The target is an XRE family transcriptional regulator from Bacillota.

Target sequence: MIHINVERIRQARGVTKTHMAKKLNLSLQGYRHIASGSVRLDAERLKVIGLILNVNPSTFFDDKLTELVIKEIDSIGSNDSVGQPNKNKKRKPGEG

Starting binder sequence: SELEREREFNRFYRNMSAVEEIPELRRRIRNLERYLRQVRDEDIKEIIRGNIELYRRRVAELEAAQ

All structures here are computed, and each mutation's effect is inferred from the predicted interface rather than measured.

The binder's Tyr35, in helix 2, rests against the target's Phe61. In what direction, if any, would Tyr35→Pro move predicted binding?

Upward, and this candidate becomes the incumbent. Proline keeps the Phe61 contact, although binder Arg27 loses a salt bridge to target Asp62 and binder Asn31 a hydrogen bond to Phe61's backbone. A compact ring may fit better beside Phe61.

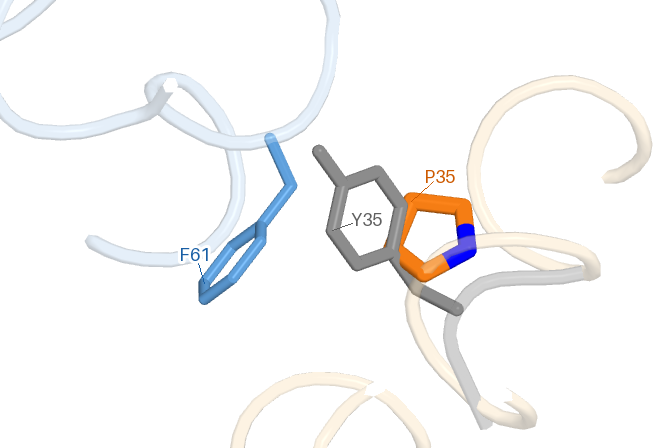
Tyr35→Pro beside target Phe61, with the old side chain gray, the new one orange and target residues blue. The close-ups each come from a single predicted structure, whose polar contacts are dashed; some don't hold up in repeat predictions, and the text doesn't count them.

Binder Tyr13 (helix 1) has no stable partner, Arg28 (helix 2) touches target Leu65, and Asn51 (helix 3) hydrogen-bonds to target Asn56 and Ser58. What's the likely effect of Tyr13→Thr, Arg28→Met and Asn51→Gln together?

Likely a large loss in binding. No reliable complex emerges, so the damage cannot be traced to any one mutation.

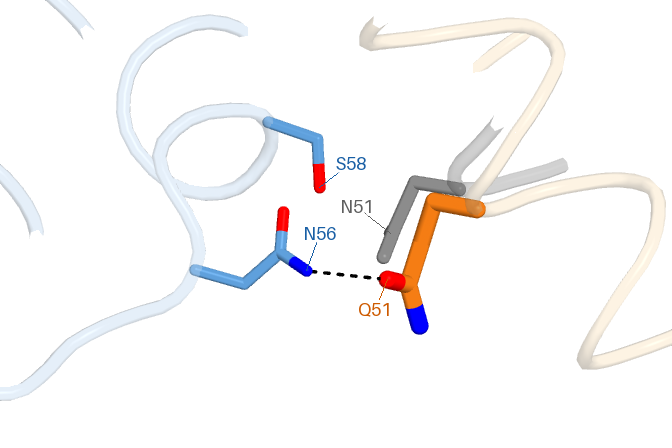
Asn51→Gln near target Asn56 and Ser58.

In helix 3, binder Ile47 lies against target Ala43, Lys47 and Pro57. How would you characterise the effect of Ile47→Phe?

Unfavourable: predicted binding suffers. Phenylalanine keeps Pro57 and reaches Asn56, with a backbone hydrogen bond, but gives up Ala43 and Lys47. Binder Tyr13 gains hydrogen bonds, while Asn51 stops nestling against target Ser58. With these neighbours, the bulkier ring seems to cost more than it adds.

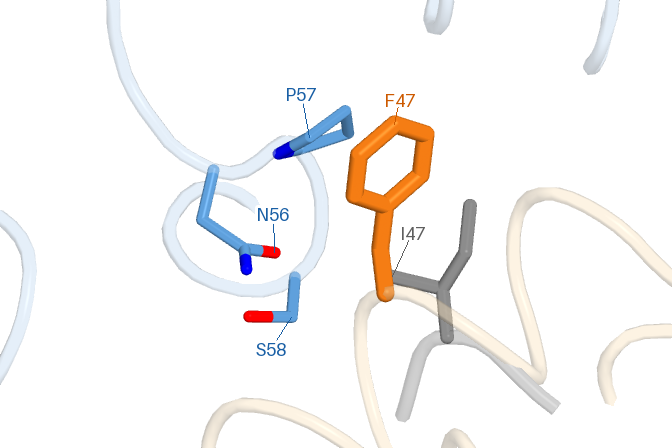
Ile47→Phe with target Asn56, Pro57 and Ser58, the old binder overlaid on the new pose.

Binder Arg28 touches target Leu65, and Pro35 touches target Phe61. After Arg28→Met and Pro35→Ile, does the binder attach better?

No, it is predicted to attach far less well, and the model cannot place it with confidence. Both failed combinations so far contain Met28, but neither isolates it.

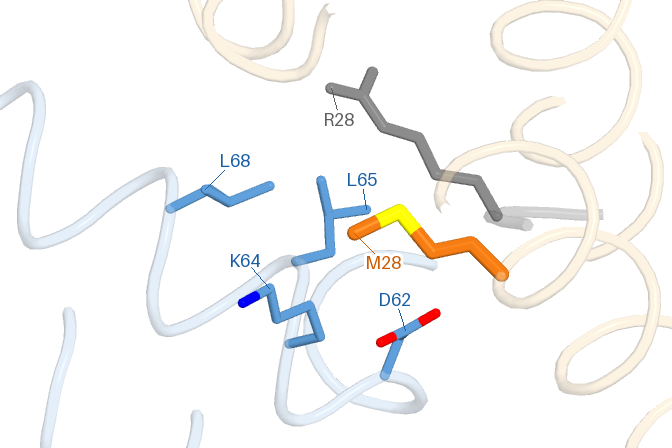
Arg28→Met near target Asp62, Lys64, Leu65 and Leu68.

Binder Phe12, in helix 1, leans on target Asn54. Is binding lost with Phe12→Ser?

Yes, predicted binding declines. Serine makes no lasting contact, probably because it is too small and polar to replace the ring's surface.

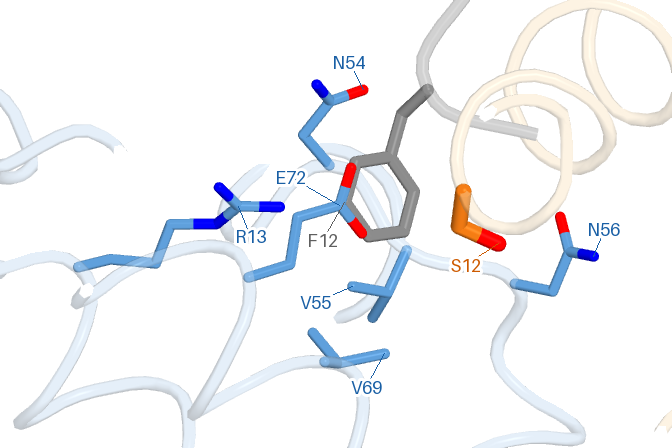
Phe12→Ser near target Asn54, Val55 and Asn56.

Binder Phe12 still meets target Asn54, Arg28 meets Leu65, and Ile48, in helix 3, meets Phe61. What do Phe12→Leu, Arg28→Gln and Ile48→Leu do to binding?

They weaken predicted binding sharply. Leu12 finds no regular partner, Gln28 keeps Leu65, and Leu48 touches Ser58 as well as Phe61. These modest differences do not explain so large a drop.

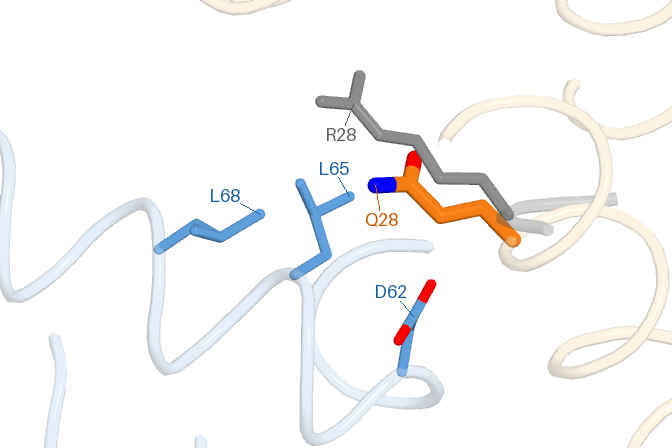
Arg28→Gln near target Asp62, Leu65 and Leu68.

Binder Asn10, in helix 1, makes no consistent contact, while Asn51 hydrogen-bonds to target Asn56 and Ser58. Which way, if any, would Asn10→Arg and Asn51→Arg move binding?

Upward, by prediction, and both enter the incumbent. Arg10 remains unengaged, and Arg51 lies along Asn56 and Ser58 without the old hydrogen bonds. The binder resettles, with its Ile47 touching Ser58 in place of its Leu32. The new seating may be the benefit, though neither arginine can be credited alone.

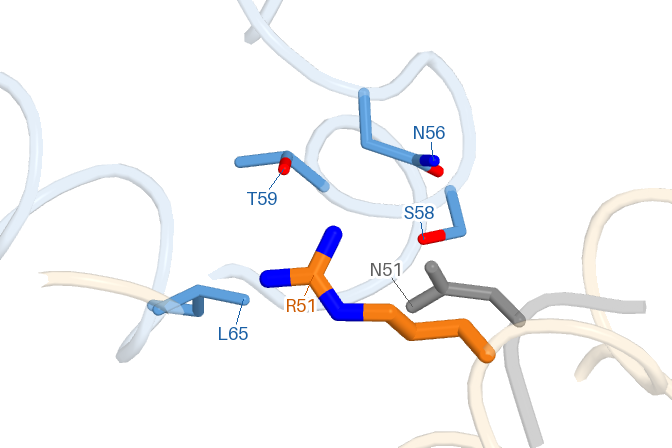
Asn51→Arg among target Asn56, Ser58, Thr59 and Leu65.

Binder Leu32 (helix 2) and Ile48 both press on target Phe61, and Arg51 lies along target Asn56 and Ser58. What's the likely effect of Leu32→Phe, Ile48→Thr and Arg51→Lys?

Likely a severe loss in binding, with no dependable docking. Enlarging one of Phe61's partners while making another smaller and polar could spoil the fit, but the lysine may contribute too.

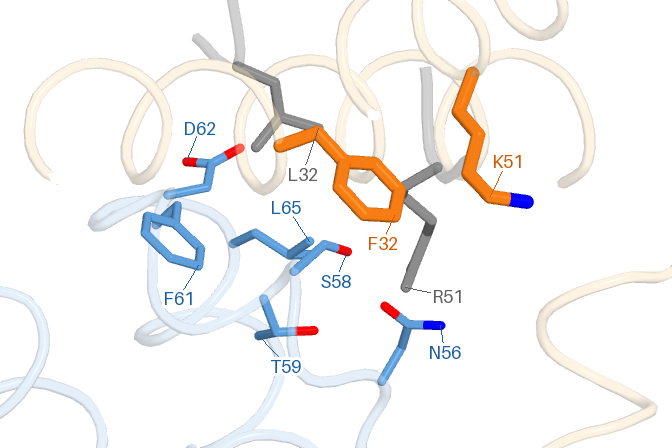
Arg51→Lys and Leu32→Phe on the earlier design's pose, near target Ser58, Phe61 and Leu65.

Binder Arg27, in helix 2, sits close to the target's Lys64, another positive charge. How would you characterise Arg27→His?

Unfavourable: modelled binding suffers. Histidine removes the like-charge pairing but holds no contact. Binder Arg51 gains a hydrogen bond to target Ser58, yet Asn31 and Pro35 lose their close fit with target Asp62 and Phe61. Arginine may help position helix 2.

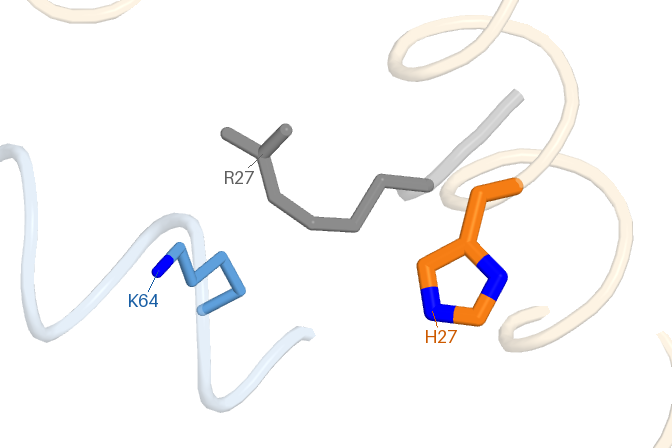
Arg27→His near target Lys64.

With binder Arg27 still beside target Lys64, does Arg27→Tyr make the binder attach better?

No, it is expected to attach much less well. Tyrosine finds no partner, and the binder moves. Its Arg51 and Tyr55 gain hydrogen bonds to target Ser58 and Asp62, but the same Asn31 and Pro35 contacts disappear, as does Arg51's with Asn56. Both substitutions suggest that keeping helix 2 seated outweighs relieving the apparent repulsion.

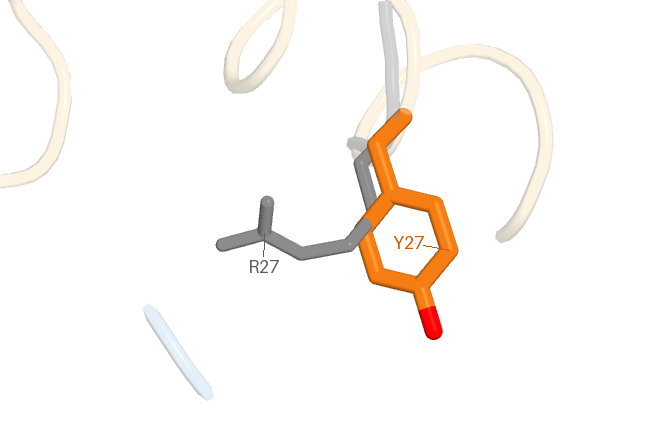
Arg27→Tyr, the old binder overlaid on the new pose, with no target residue near enough to draw.

Binder Arg28 lies against target Leu65. Is binding lost with Arg28→Ser?

No, a gain is predicted, and Ser28 joins the incumbent. Serine only grazes Asp62 and Leu65. The binder repositions, and its Arg51 leaves target Asn56 to hydrogen-bond with Ser58 and Thr59 and touch Leu65. A short side chain may free room for this, as the longer methionine and glutamine presumably would not.

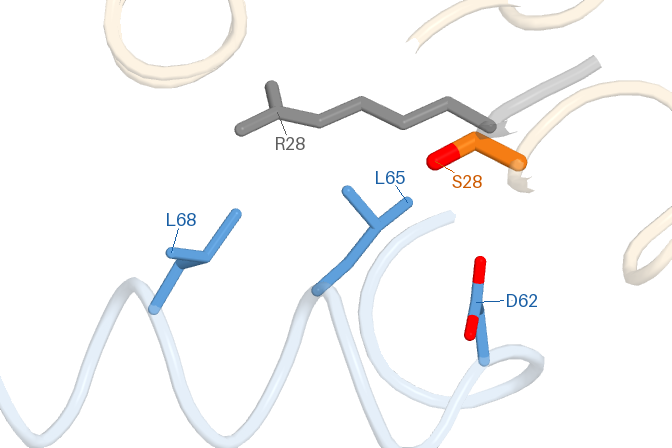
Arg28→Ser near target Asp62, Leu65 and Leu68.

Binder Met16, in a loop, touches target Asn56; Asn31, in helix 2, hydrogen-bonds to target Asp62; and Ile48 contacts Phe61. What do Met16→Ala, Asn31→Arg and Ile48→Tyr do to binding?

They greatly weaken predicted binding, leaving the binder's placement uncertain. Crowding at positions 31 and 48 is plausible, as is lost contact at 16, but the causes cannot be separated.

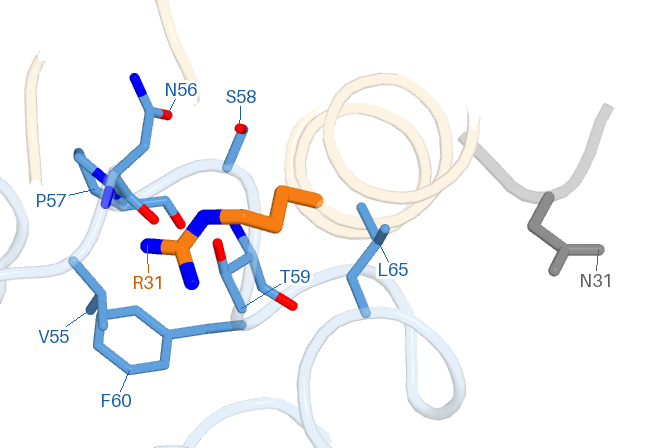
Asn31→Arg on the earlier design's pose, with target Asn56, Ser58, Thr59 and Leu65 among the residues shown.

Binder Asn31 fits against target Asp62 and hydrogen-bonds to it. In what direction, if any, would Asn31→Tyr alone move binding?

Steeply downward, in the prediction. Tyrosine loses Asp62 and merely brushes Lys64. The site appears to suit a short hydrogen-bond donor, which would also fit the failure of the candidate carrying Arg31.

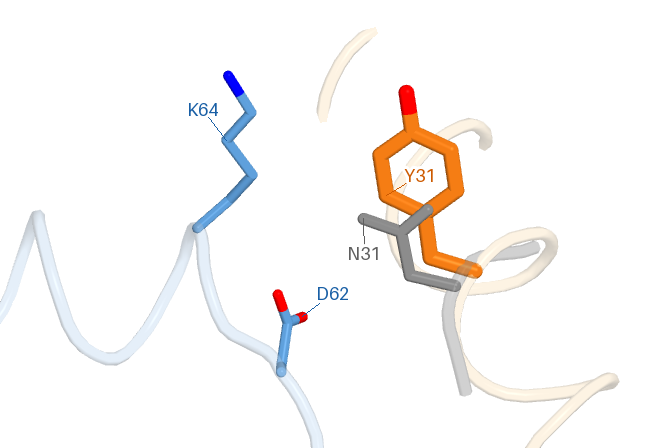
Asn31→Tyr near target Asp62 and Lys64.

Binder Phe12 now touches target Leu51 and Pro57; binder Ile47 touches target Lys47, Pro57 and Ser58; and binder Ile48 touches Phe61. What's the likely effect of Phe12→Leu, Ile47→Phe and Ile48→Leu?

Likely a gain in binding, and all three pass into the incumbent. The binder reorients: Leu12 meets target Leu68 and Val69, Phe47 rests on Pro57, and Leu48 spans Ser58 and Phe61. Binder Arg11, Tyr13 and Leu32 reach target Glu72, Leu68 and Leu65 respectively, while Ile44 leaves Asp42 and Ala43 and Arg51 lies less closely against Ser58.

The new hydrophobic contacts along the target's helix may explain the gain. Each mutation appeared earlier in a losing candidate, so their value seems to depend on one another or on the changes adopted since.

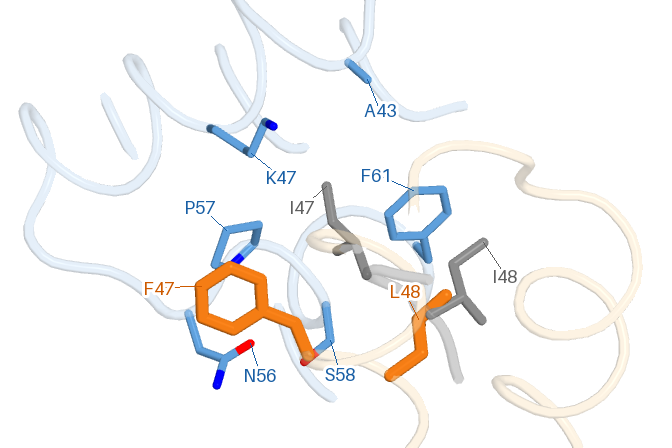
Ile47→Phe and Ile48→Leu near target Lys47, Pro57, Ser58 and Phe61.

Binder Tyr13 now lies on target Leu68. How would you characterise Tyr13→Thr?

Strongly unfavourable: predicted binding suffers badly. Threonine only skims Asn56, and as the binder moves, its Arg11 loses target Glu72 and its Leu12 loses Leu68 and Val69. The large ring probably anchors this stretch of helix 1.

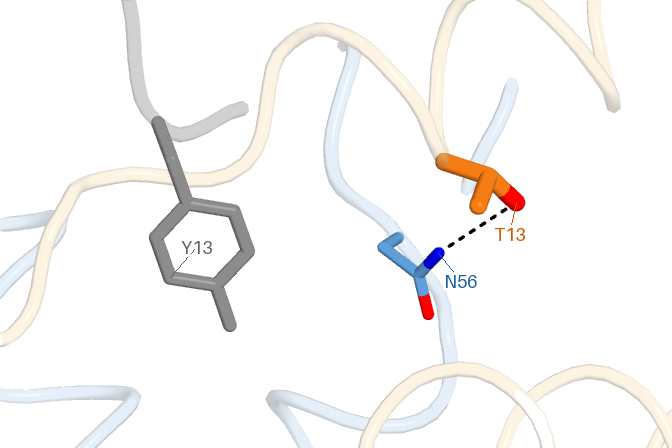
Tyr13→Thr near target Asn56, the old binder overlaid on the new pose.

Binder Glu8 (helix 1) grazes target Asn56 and Thr59, Glu24 (helix 2) grazes Lys64, and Val39, in a loop, touches Phe61. After Glu8→Ser, Glu24→Lys and Val39→Tyr, does the binder attach better?

No, it is predicted to attach far less well. Ser8 scarcely reaches target Glu72, and Lys24 has no partner. Tyr39 keeps Phe61 and adds Leu46 and a hydrogen bond to Leu41's backbone. Despite further new contacts, the displaced binder loses its Arg11–Glu72, Leu12–Val69 and Asn31–Asp62 pairings with the target. The bulky tyrosine or the charge reversal near Lys64 could be responsible.

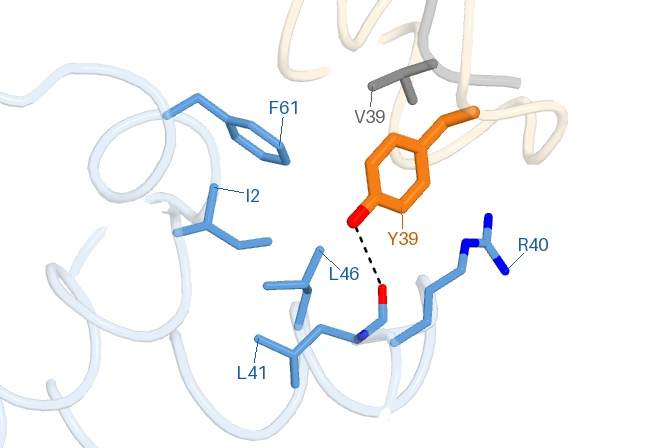
Val39→Tyr near target Leu41, Leu46 and Phe61.

Binder Leu12 contacts target Leu68 and Val69, and Ile44, in helix 3, sits among target Lys47, Pro57 and Phe61. Is binding lost with Leu12→Phe and Ile44→Lys?

Yes, predicted binding falls steeply, and no trustworthy arrangement is found. Lysine would put a positive charge in a largely hydrophobic site beside the target's Lys47, although phenylalanine may also fit poorly at position 12 now.

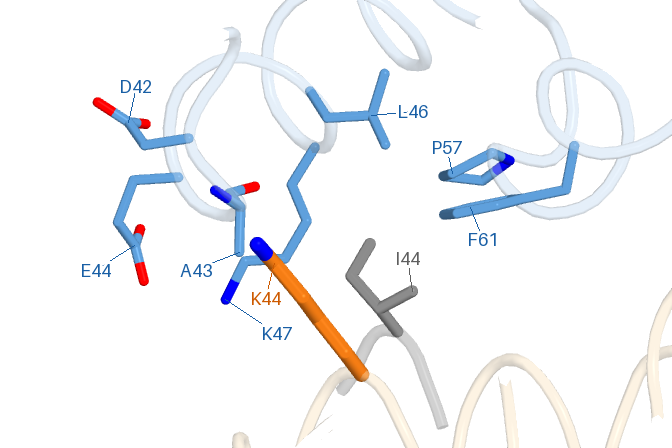
Ile44→Lys on the earlier design's pose, near target Lys47, Pro57 and Phe61.

The best design overall carries Asn10→Arg, Phe12→Leu, Arg28→Ser, Tyr35→Pro, Ile47→Phe, Ile48→Leu and Asn51→Arg. It is predicted to bind far better than the starting design, with a confidently modelled interface.

Final binder sequence: SELEREREFRRLYRNMSAVEEIPELRRSIRNLERPLRQVRDEDIKEFLRGRIELYRRRVAELEAAQ

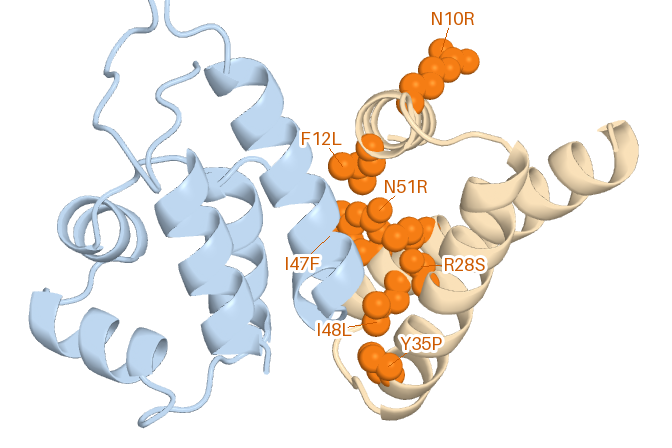
The whole final complex, with the target pale blue, the binder pale orange and side chains that differ from the start as orange spheres.

The predictions favour a binder that covers two hydrophobic areas of this target. Around the target's Phe61 and Pro57, they favour compact nonpolar side chains at binder Leu32, Pro35, Val39, Ile44 and Leu48, with Phe47 on Pro57 only in the right surroundings. Along the target's Leu65, Leu68 and Val69, they favour Leu12 and a large ring at Tyr13, supported by binder Met16 and Tyr55.

Polar contacts frame these areas. Binder position 31 suits a short donor to target Asp62, and Arg51 reaches target Ser58 and Thr59 once position 28 is small. Binder Arg11 forms a salt bridge with target Glu72, and binder Asp41 and Asp43 with target Lys47, though these three were never varied.

The predictions argue against shrinking position 12 to serine or 13 to threonine, enlarging Asn31, or trading Arg27 for a ring to escape a nearby like charge. Aromatic, polar or charged replacements around Phe61 also fared poorly, though always alongside other mutations. Extra contacts did not help when the established ones slipped away.